# A nanobody against a NIPSNAP family protein

The target is a NIPSNAP family protein from Pseudoduganella, or possibly one domain of it. The site spans an arginine-rich helical surface and a neighbouring strand.

Target sequence: MITCHVKYIIDPYQLDAFERYSRDWIQIVRRMGGEHHGYFLPAEGANNIACCLFSFASLSDYERYRREAAEDQQCIELVRKATQQKFILSYERSFMRPLLQ

Starting nanobody: QVQLVESGGGLVQAGGSLRLSCGASGTIISLVYMGWYRQASGKQRELVASIFSDGDTDYADSVKGRFTISRDNAKNTVYLQMNSLKPEDTAVYYCKAIRHEPDGLPGYWGQGTQVTVSS

Structure prediction before any mutation:
């Protein structure tokens, strides 16, 4: 099992746009065979940092998800909107080995 | 700035063989998804074969046992060995790379190379 962690630097004046984007991605990852552990949004402290965690059985299964997502119209439109509205300023992605006990 | 350049296409008789090459720059092929796709005239582009960053592979049912995807990491090149070619394999063949970045979902495509299989 492999877990993808994504840290986002977001526009704090567009949190509602980021939240809508995030809700859609939770469902997309799940329908494409992933286990989504959720997005974590600003509450106290920094107002512009968010992250998410999701898992696949292997790195190749993550890559199969990416292959499917690249042809999916919902995914294409979500990425287009994020690029146009600029509510994500930067990101950092890591693959991690989960330790769940 | 990822660039993919396909080569090795051509005209071949049914039952023959070809090897396609995809030279990559701007990415390291062993760290990303690489795939071969094809598009016959008047049809949608379809997946043919994939090689994943961990070295696992998969194939479309129509080409299993006849086509082999491989890579040479030192040359940063992906290959498609096509054996026992049939007229229905006639298409433009495209190489695709998909990096692991959260955005940029469409991936990167080459310009394509024509494969024509005569009966």
């Amino acid at each position: 099992m492999i877990t993808c962690h994504v840290k986002y630097i977001i526009d704090p004046y567009q949190l509602d746009a980021f939240e809508r984007y995030s809700r859609d991605w939770i469902q997309i990852v799940r329908r494409m065979g992933g286990e989504h552990h959720g997005y974590f949004l600003p509450a106290e402290g920094a107002n512009n940092i968010a992250c998410c965690l999701f898992s696949f059985a292997s790195l190749s299964d993550y890559e199969r998800y990416r292959r499917e997502a690249a042809e999916d119209q919902q995914c294409i439109e979500l990425v287009r909107k994020a690029t146009q509205q600029k509510f994500i300023l930067s990101y950092e992605r890591s693959f991690m080995r989960p330790l769940l006990q | 700035q990822v660039q993919l350049v396909e080569s090795g296409g051509g005209l071949v008789q049914a039952g023959g063989s070809l090897r396609l090459s995809c030279g990559a720059s701007g990415t390291i092929i062993s760290l990303v998804y690489m795939g071969w796709y094809r598009q016959a005239s008047g049809k949608q582009r379809e997946l043919v074969a994939s090689i994943f960053s961990d070295g696992d592979t998969d194939y479309a049912d129509s080409v299993k046992g006849r086509f082999t995807i491989s890579r040479d990491n030192a040359k940063n090149t992906v290959y498609l060995q096509m054996n026992s070619l049939k007229p229905e394999d006639t298409a433009v063949y495209y190489c695709k790379a998909i990096r692991h970045e959260p955005d940029g979902l469409p991936g990167y495509w080459g310009q394509g190379t024509q494969v024509t299989v005569s009966s």

Numbering runs sequentially along each chain, without an antibody scheme. All structures and binding effects here are computational predictions, not measurements. Every mutation is in the binder, and each mutant is built on and compared with the baseline, the best design so far.

## The CDR3 tip

Problem: In CDR3, P102 packs against target V6, Y91 and R93, while G104 grazes target R66. How do P102S and G104L affect the bound state?

Solution: It is predicted to be stabilised, and this mutant becomes the baseline. S102 makes a backbone hydrogen bond to target Y91, and L104 rests on target V79 and R93. Binder H100 and D103 gain backbone bonds to target R66, while E101 loses its own and K96 loses a salt bridge to target E71. Added nonpolar contact may help, but neither mutation is tested alone.

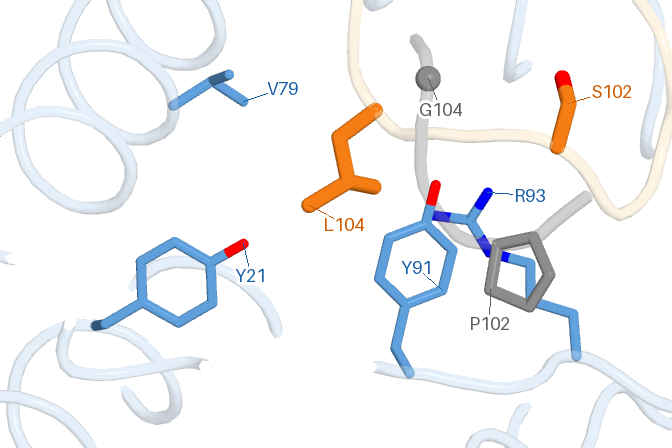
P102S and G104L near target Y21, V79, Y91 and R93, with the old binder overlaid on the new pose, old side chains gray, new ones orange and target residues blue. In every panel, a dashed line is a polar contact in that particular model; a bond that most other predictions lack is treated as absent in the text.

Problem: The backbone of S102 bonds to target Y91. Does S102F favour complex formation?

Solution: Formation is predicted to be disfavoured. F102 keeps that bond, but binder H100 loses its backbone bond to target R66. The ring finds no new packing and may disturb the loop.

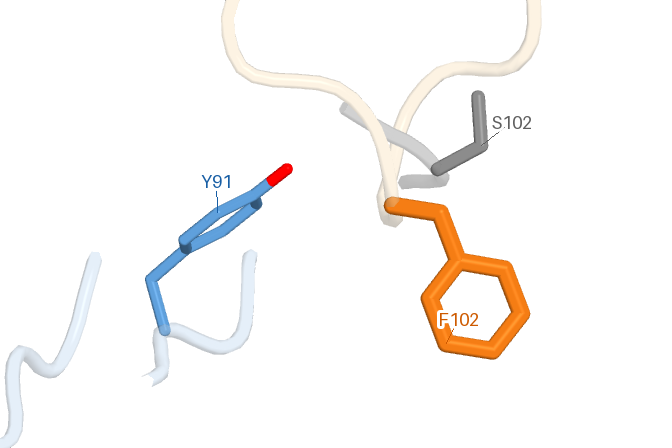
S102F beside target Y91.

## The loops along the helix

Problem: D56 in CDR2 forms a salt bridge with target R64, while P106 in CDR3 has no steady contact. Should the D56G, P106I mutant bind worse than the baseline?

Solution: Yes, far worse in the prediction, with no reliable placement on the target. Losing the charge pair or the proline's rigidity could be responsible.

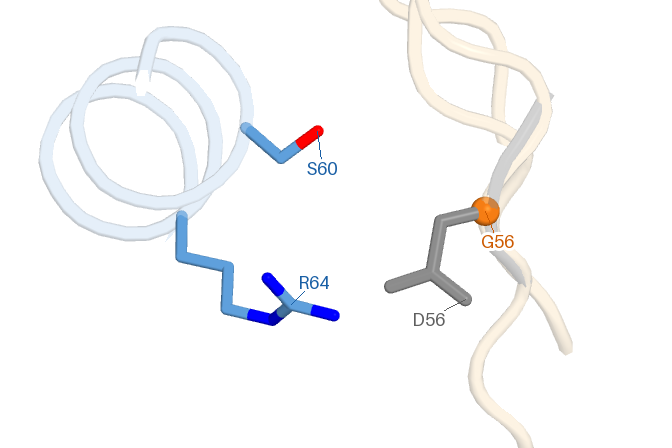
D56G, overlaid on the baseline pose, near target S60 and R64.

Problem: Y33 in CDR1 lies against target E63 and R67, and I98 in CDR3 against target R66 and R67. What would you expect from Y33S with I98K?

Solution: Expect much weaker binding, with no dependable pose. Serine removes a broad ring and lysine brings positive charge toward two arginines, so either could be costly.

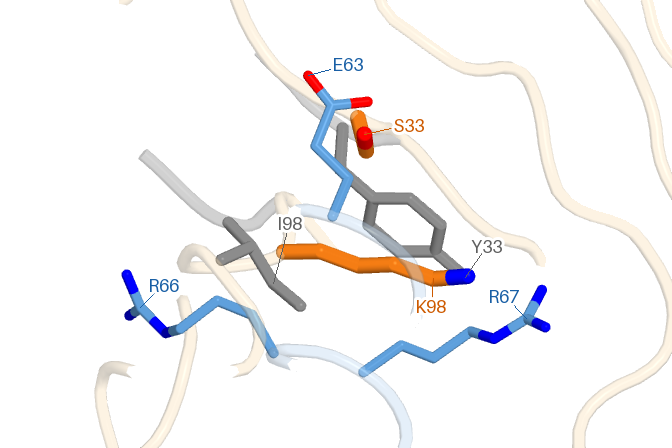
Y33S and I98K, overlaid on the baseline pose, near target E63, R66 and R67.

Problem: F52 in CDR2 covers target S60, E63 and R64. The backbone of D103 in CDR3 bonds to target R66, Y91 and R93. Do F52T and D103P improve or worsen binding?

Solution: They greatly worsen predicted binding, leaving the pose uncertain. Threonine offers less surface, and proline constrains the backbone and cannot donate a hydrogen bond. Their effects cannot be separated.

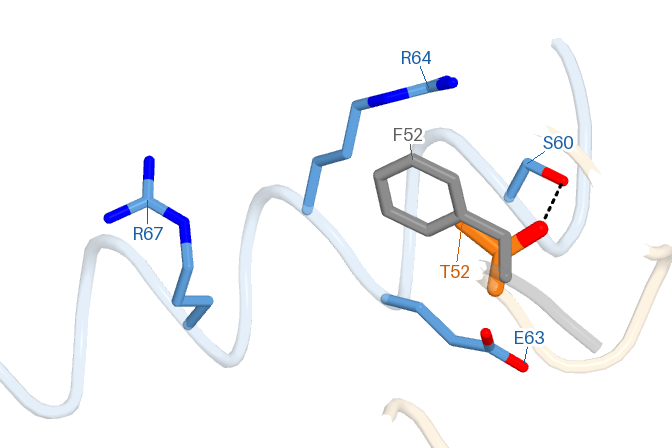
F52T near target S60, E63, R64 and R67.

Problem: The same two residues hold the helix and the strand. Verdict on F52I with D103E?

Solution: Strongly detrimental in the model, which finds no convincing pose. Hydrophobicity and charge are both preserved, suggesting that shape matters at one or both positions.

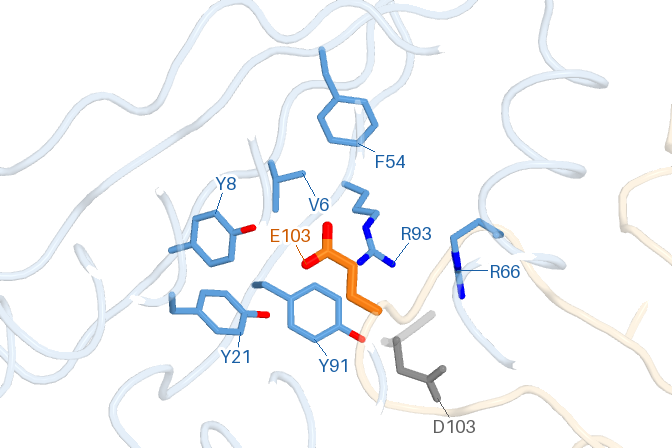
D103E, overlaid on the baseline pose, near target residues including R66, Y91 and R93.

Problem: D58 in CDR2 forms salt bridges with target R64 and R67, while E101 in CDR3 brushes target Y91 and R93. How do D58Y and E101T affect the bound state?

Solution: It is predicted to be greatly destabilised, with no trustworthy pose. Two negative charges disappear beside a positive surface, and either loss may contribute.

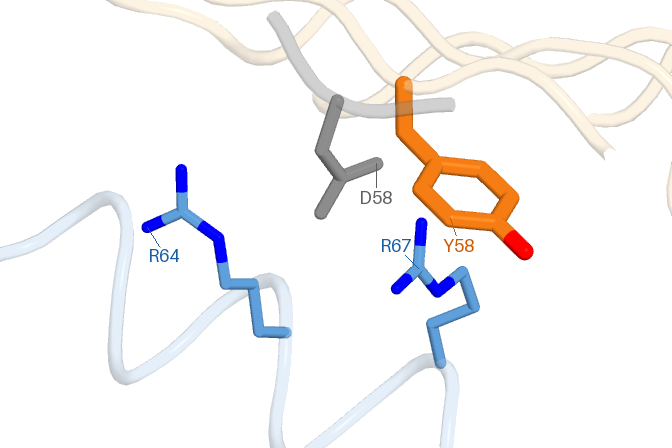
D58Y near target R64 and R67.

Problem: E101 has only that light contact with the strand. Does E101M alone favour complex formation?

Solution: Formation is strongly disfavoured in the prediction. M101 skims target Y91, R93 and F95. Binder Y37 and K96 gain polar contacts with target E71, while binder D54 loses its hydrogen bond to target S60. These contacts do not explain so large a drop, though longer-range attraction to the arginines might.

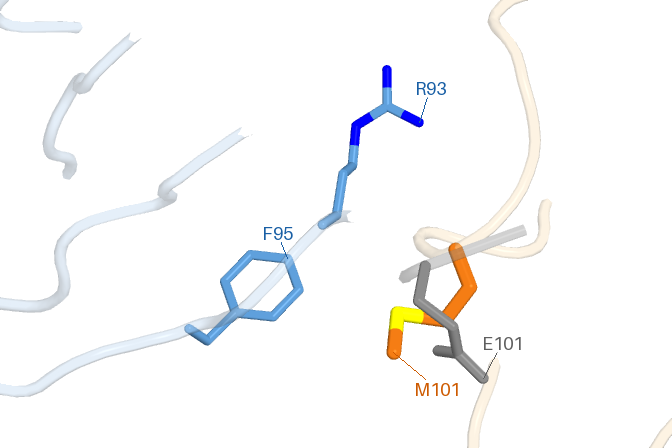
E101M near target R93 and F95.

Problem: F52 sits on target S60, E63 and R64, and D103 bonds through its backbone to target R66, Y91 and R93. Should F52L with D103R bind worse than the baseline?

Solution: Yes, it is predicted to bind worse. L52 keeps all three packing partners, but R103 holds only target Y91. The backbone bond from binder S102 moves from target Y91 to R66. Charge repulsion at 103 is plausible, although leucine may share the cost.

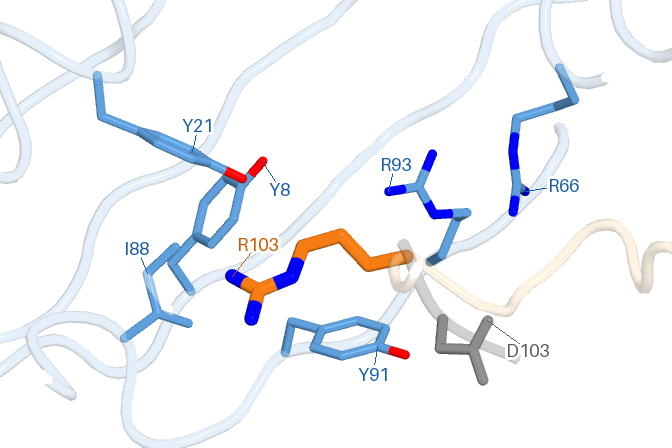
D103R near target residues including R66, Y91 and R93.

Problem: Y33 spans target E63 and R67. What would you expect from Y33I?

Solution: Expect much weaker binding. I33 reaches only target E63. Binder I98 loses target R66, H100 loses L59 and D54 loses S60, despite new bonds from binder K96 to target E71 and H100 to R93. The shorter, branched side chain probably supports the surrounding interface poorly.

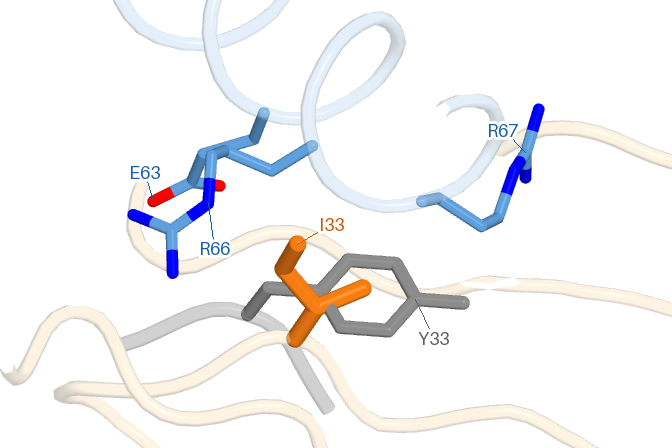
Y33I near target E63, R66 and R67.

Problem: Y33 touches target E63 and R67, and D54 in CDR2 hydrogen-bonds to target S60. Do Y33L and D54N improve or worsen binding?

Solution: They worsen predicted binding. Both new residues keep their partners, but binder F52 loses target S60, D56 loses its R64 salt bridge, and D103 loses its backbone bond to R66. The missing ring or the missing charge may loosen the fit.

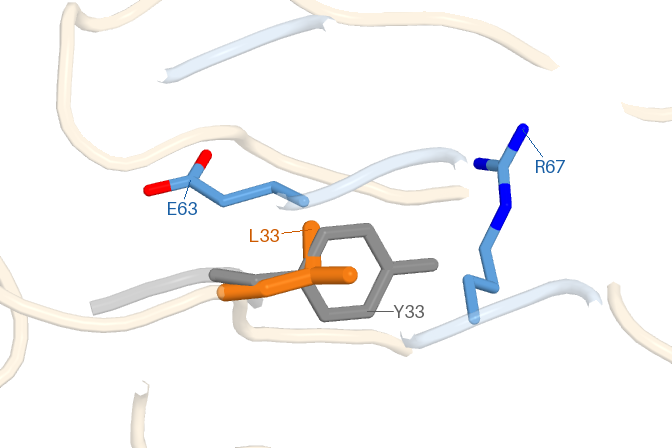
Y33L beside target E63 and R67.

Problem: F52 packs against target S60, E63 and R64, and the backbone of R99 in CDR3 bonds to target R66. Verdict on F52Y with R99S?

Solution: Detrimental, according to the model. Y52 keeps the packing and adds hydrogen bonds to target R64 and R67. S99 keeps its backbone bond, but binder H100 loses one to target Y62. Extra hydrogen bonds do not guarantee a better prediction, and which mutation costs more is unclear.

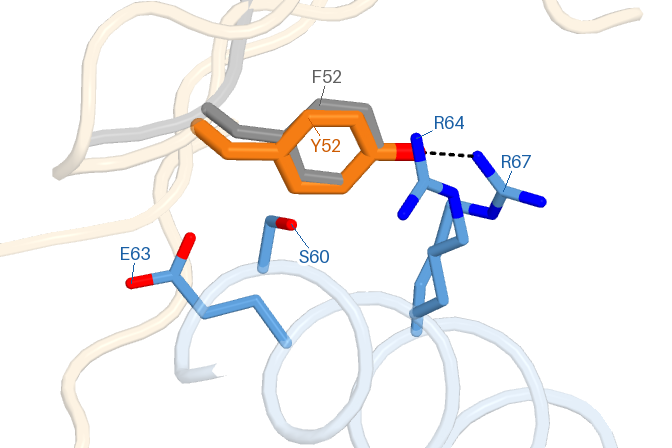
F52Y beside target S60, E63, R64 and R67.

Problem: D58 pairs with target R64 and R67. How does D58K affect the bound state?

Solution: It is predicted to be severely destabilised, and no pose is credible. Reversing the charge probably turns attraction into repulsion.

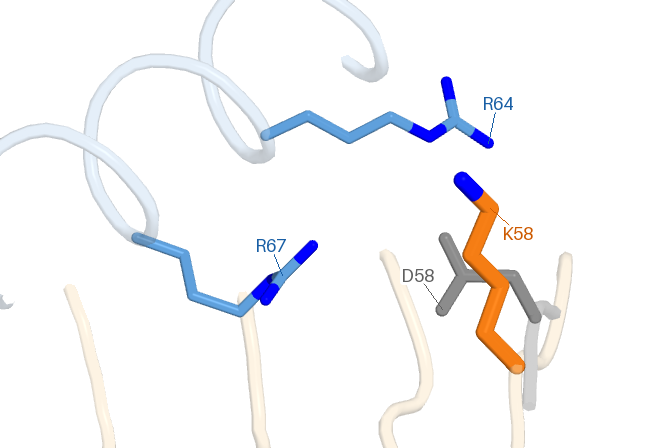
D58K near target R64 and R67.

Problem: F52 lays its ring across target S60, E63 and R64. Does F52D favour complex formation?

Solution: Formation is predicted to be strongly disfavoured, with no reliable pose. Despite the nearby arginines, aspartate probably fits badly because it removes packing and approaches the negative target E63.

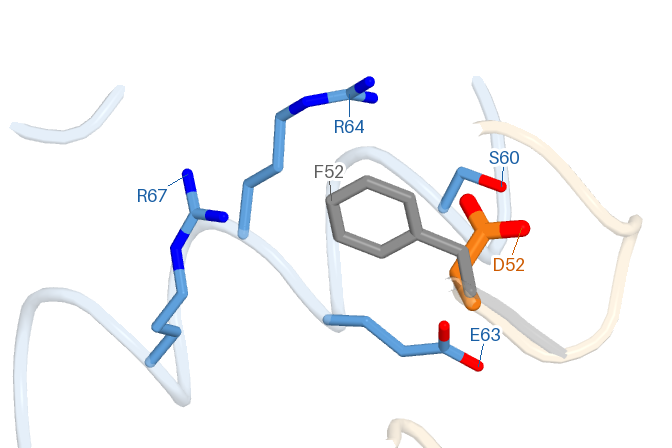
F52D, overlaid on the baseline pose, near target S60, E63, R64 and R67.

## CDR3 between helix and strand

Problem: H100 nestles against target L59, Y62, E63 and F95, hydrogen-bonds to E63, and makes backbone bonds to Y62 and R66. Should H100M bind worse than the baseline?

Solution: Yes, predicted binding is far worse. M100 retains only the packing with target L59 and F95 and the backbone bond to Y62. The bond from binder S102 shifts from target Y91 to R93. The pocket seems to suit histidine's combination of a flat ring and hydrogen bonding.

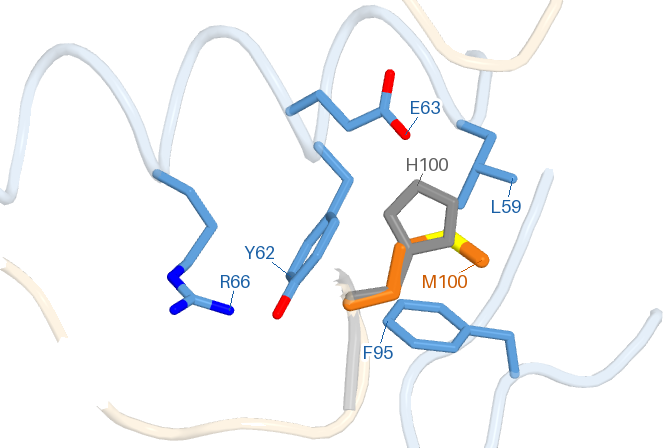
H100M among target L59, Y62, E63, R66 and F95.

Problem: S102 contacts target Y91 through its backbone. What would you expect from S102E?

Solution: Expect stronger binding, and this mutant becomes the baseline. The backbone bond now goes to target R66. E102 forms no salt bridge itself, so the benefit may come from general charge attraction or a reseated loop.

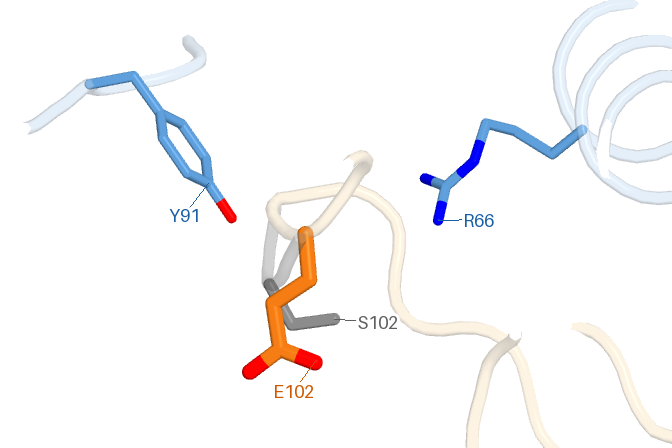
S102E near target R66 and Y91.

## What the target wants

The best design carries P102E and G104L relative to the start. It is predicted to bind better, with moderate confidence in its interface.

Final sequence: QVQLVESGGGLVQAGGSLRLSCGASGTIISLVYMGWYRQASGKQRELVASIFSDGDTDYADSVKGRFTISRDNAKNTVYLQMNSLKPEDTAVYYCKAIRHEEDLLPGYWGQGTQVTVSS

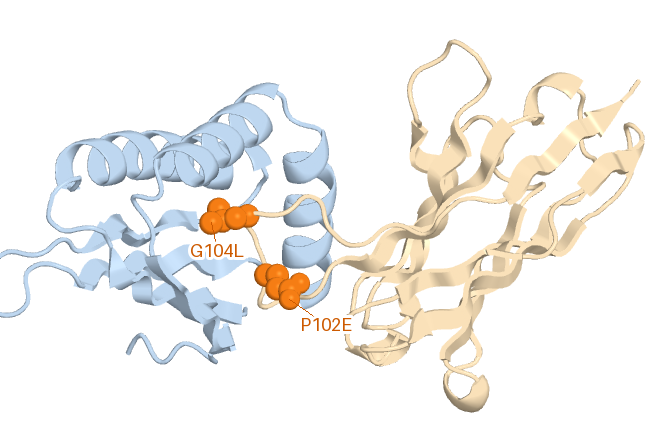
The final complex, with the target pale blue, the binder pale orange and the changed side chains as orange spheres.

Along the helix, the predictions favour the aromatic binder residues Y33 and F52, with H100 bonding to target E63 and I98 against target R66 and R67. They also favour acids facing the arginines: in the final model, binder D56 pairs with target R64, D58 with R67, and D103 with R93. At the CDR3 tip, they favour keeping E101, placing glutamate at 102, and having leucine at 104 against target V79 and Y91. Support for 56, 98, 103 and 104 is less direct, since they change only in paired mutations.

The predictions argue against positive charge at 58, aspartate at 52, isoleucine at 33, phenylalanine at 102, and methionine at 100 or 101.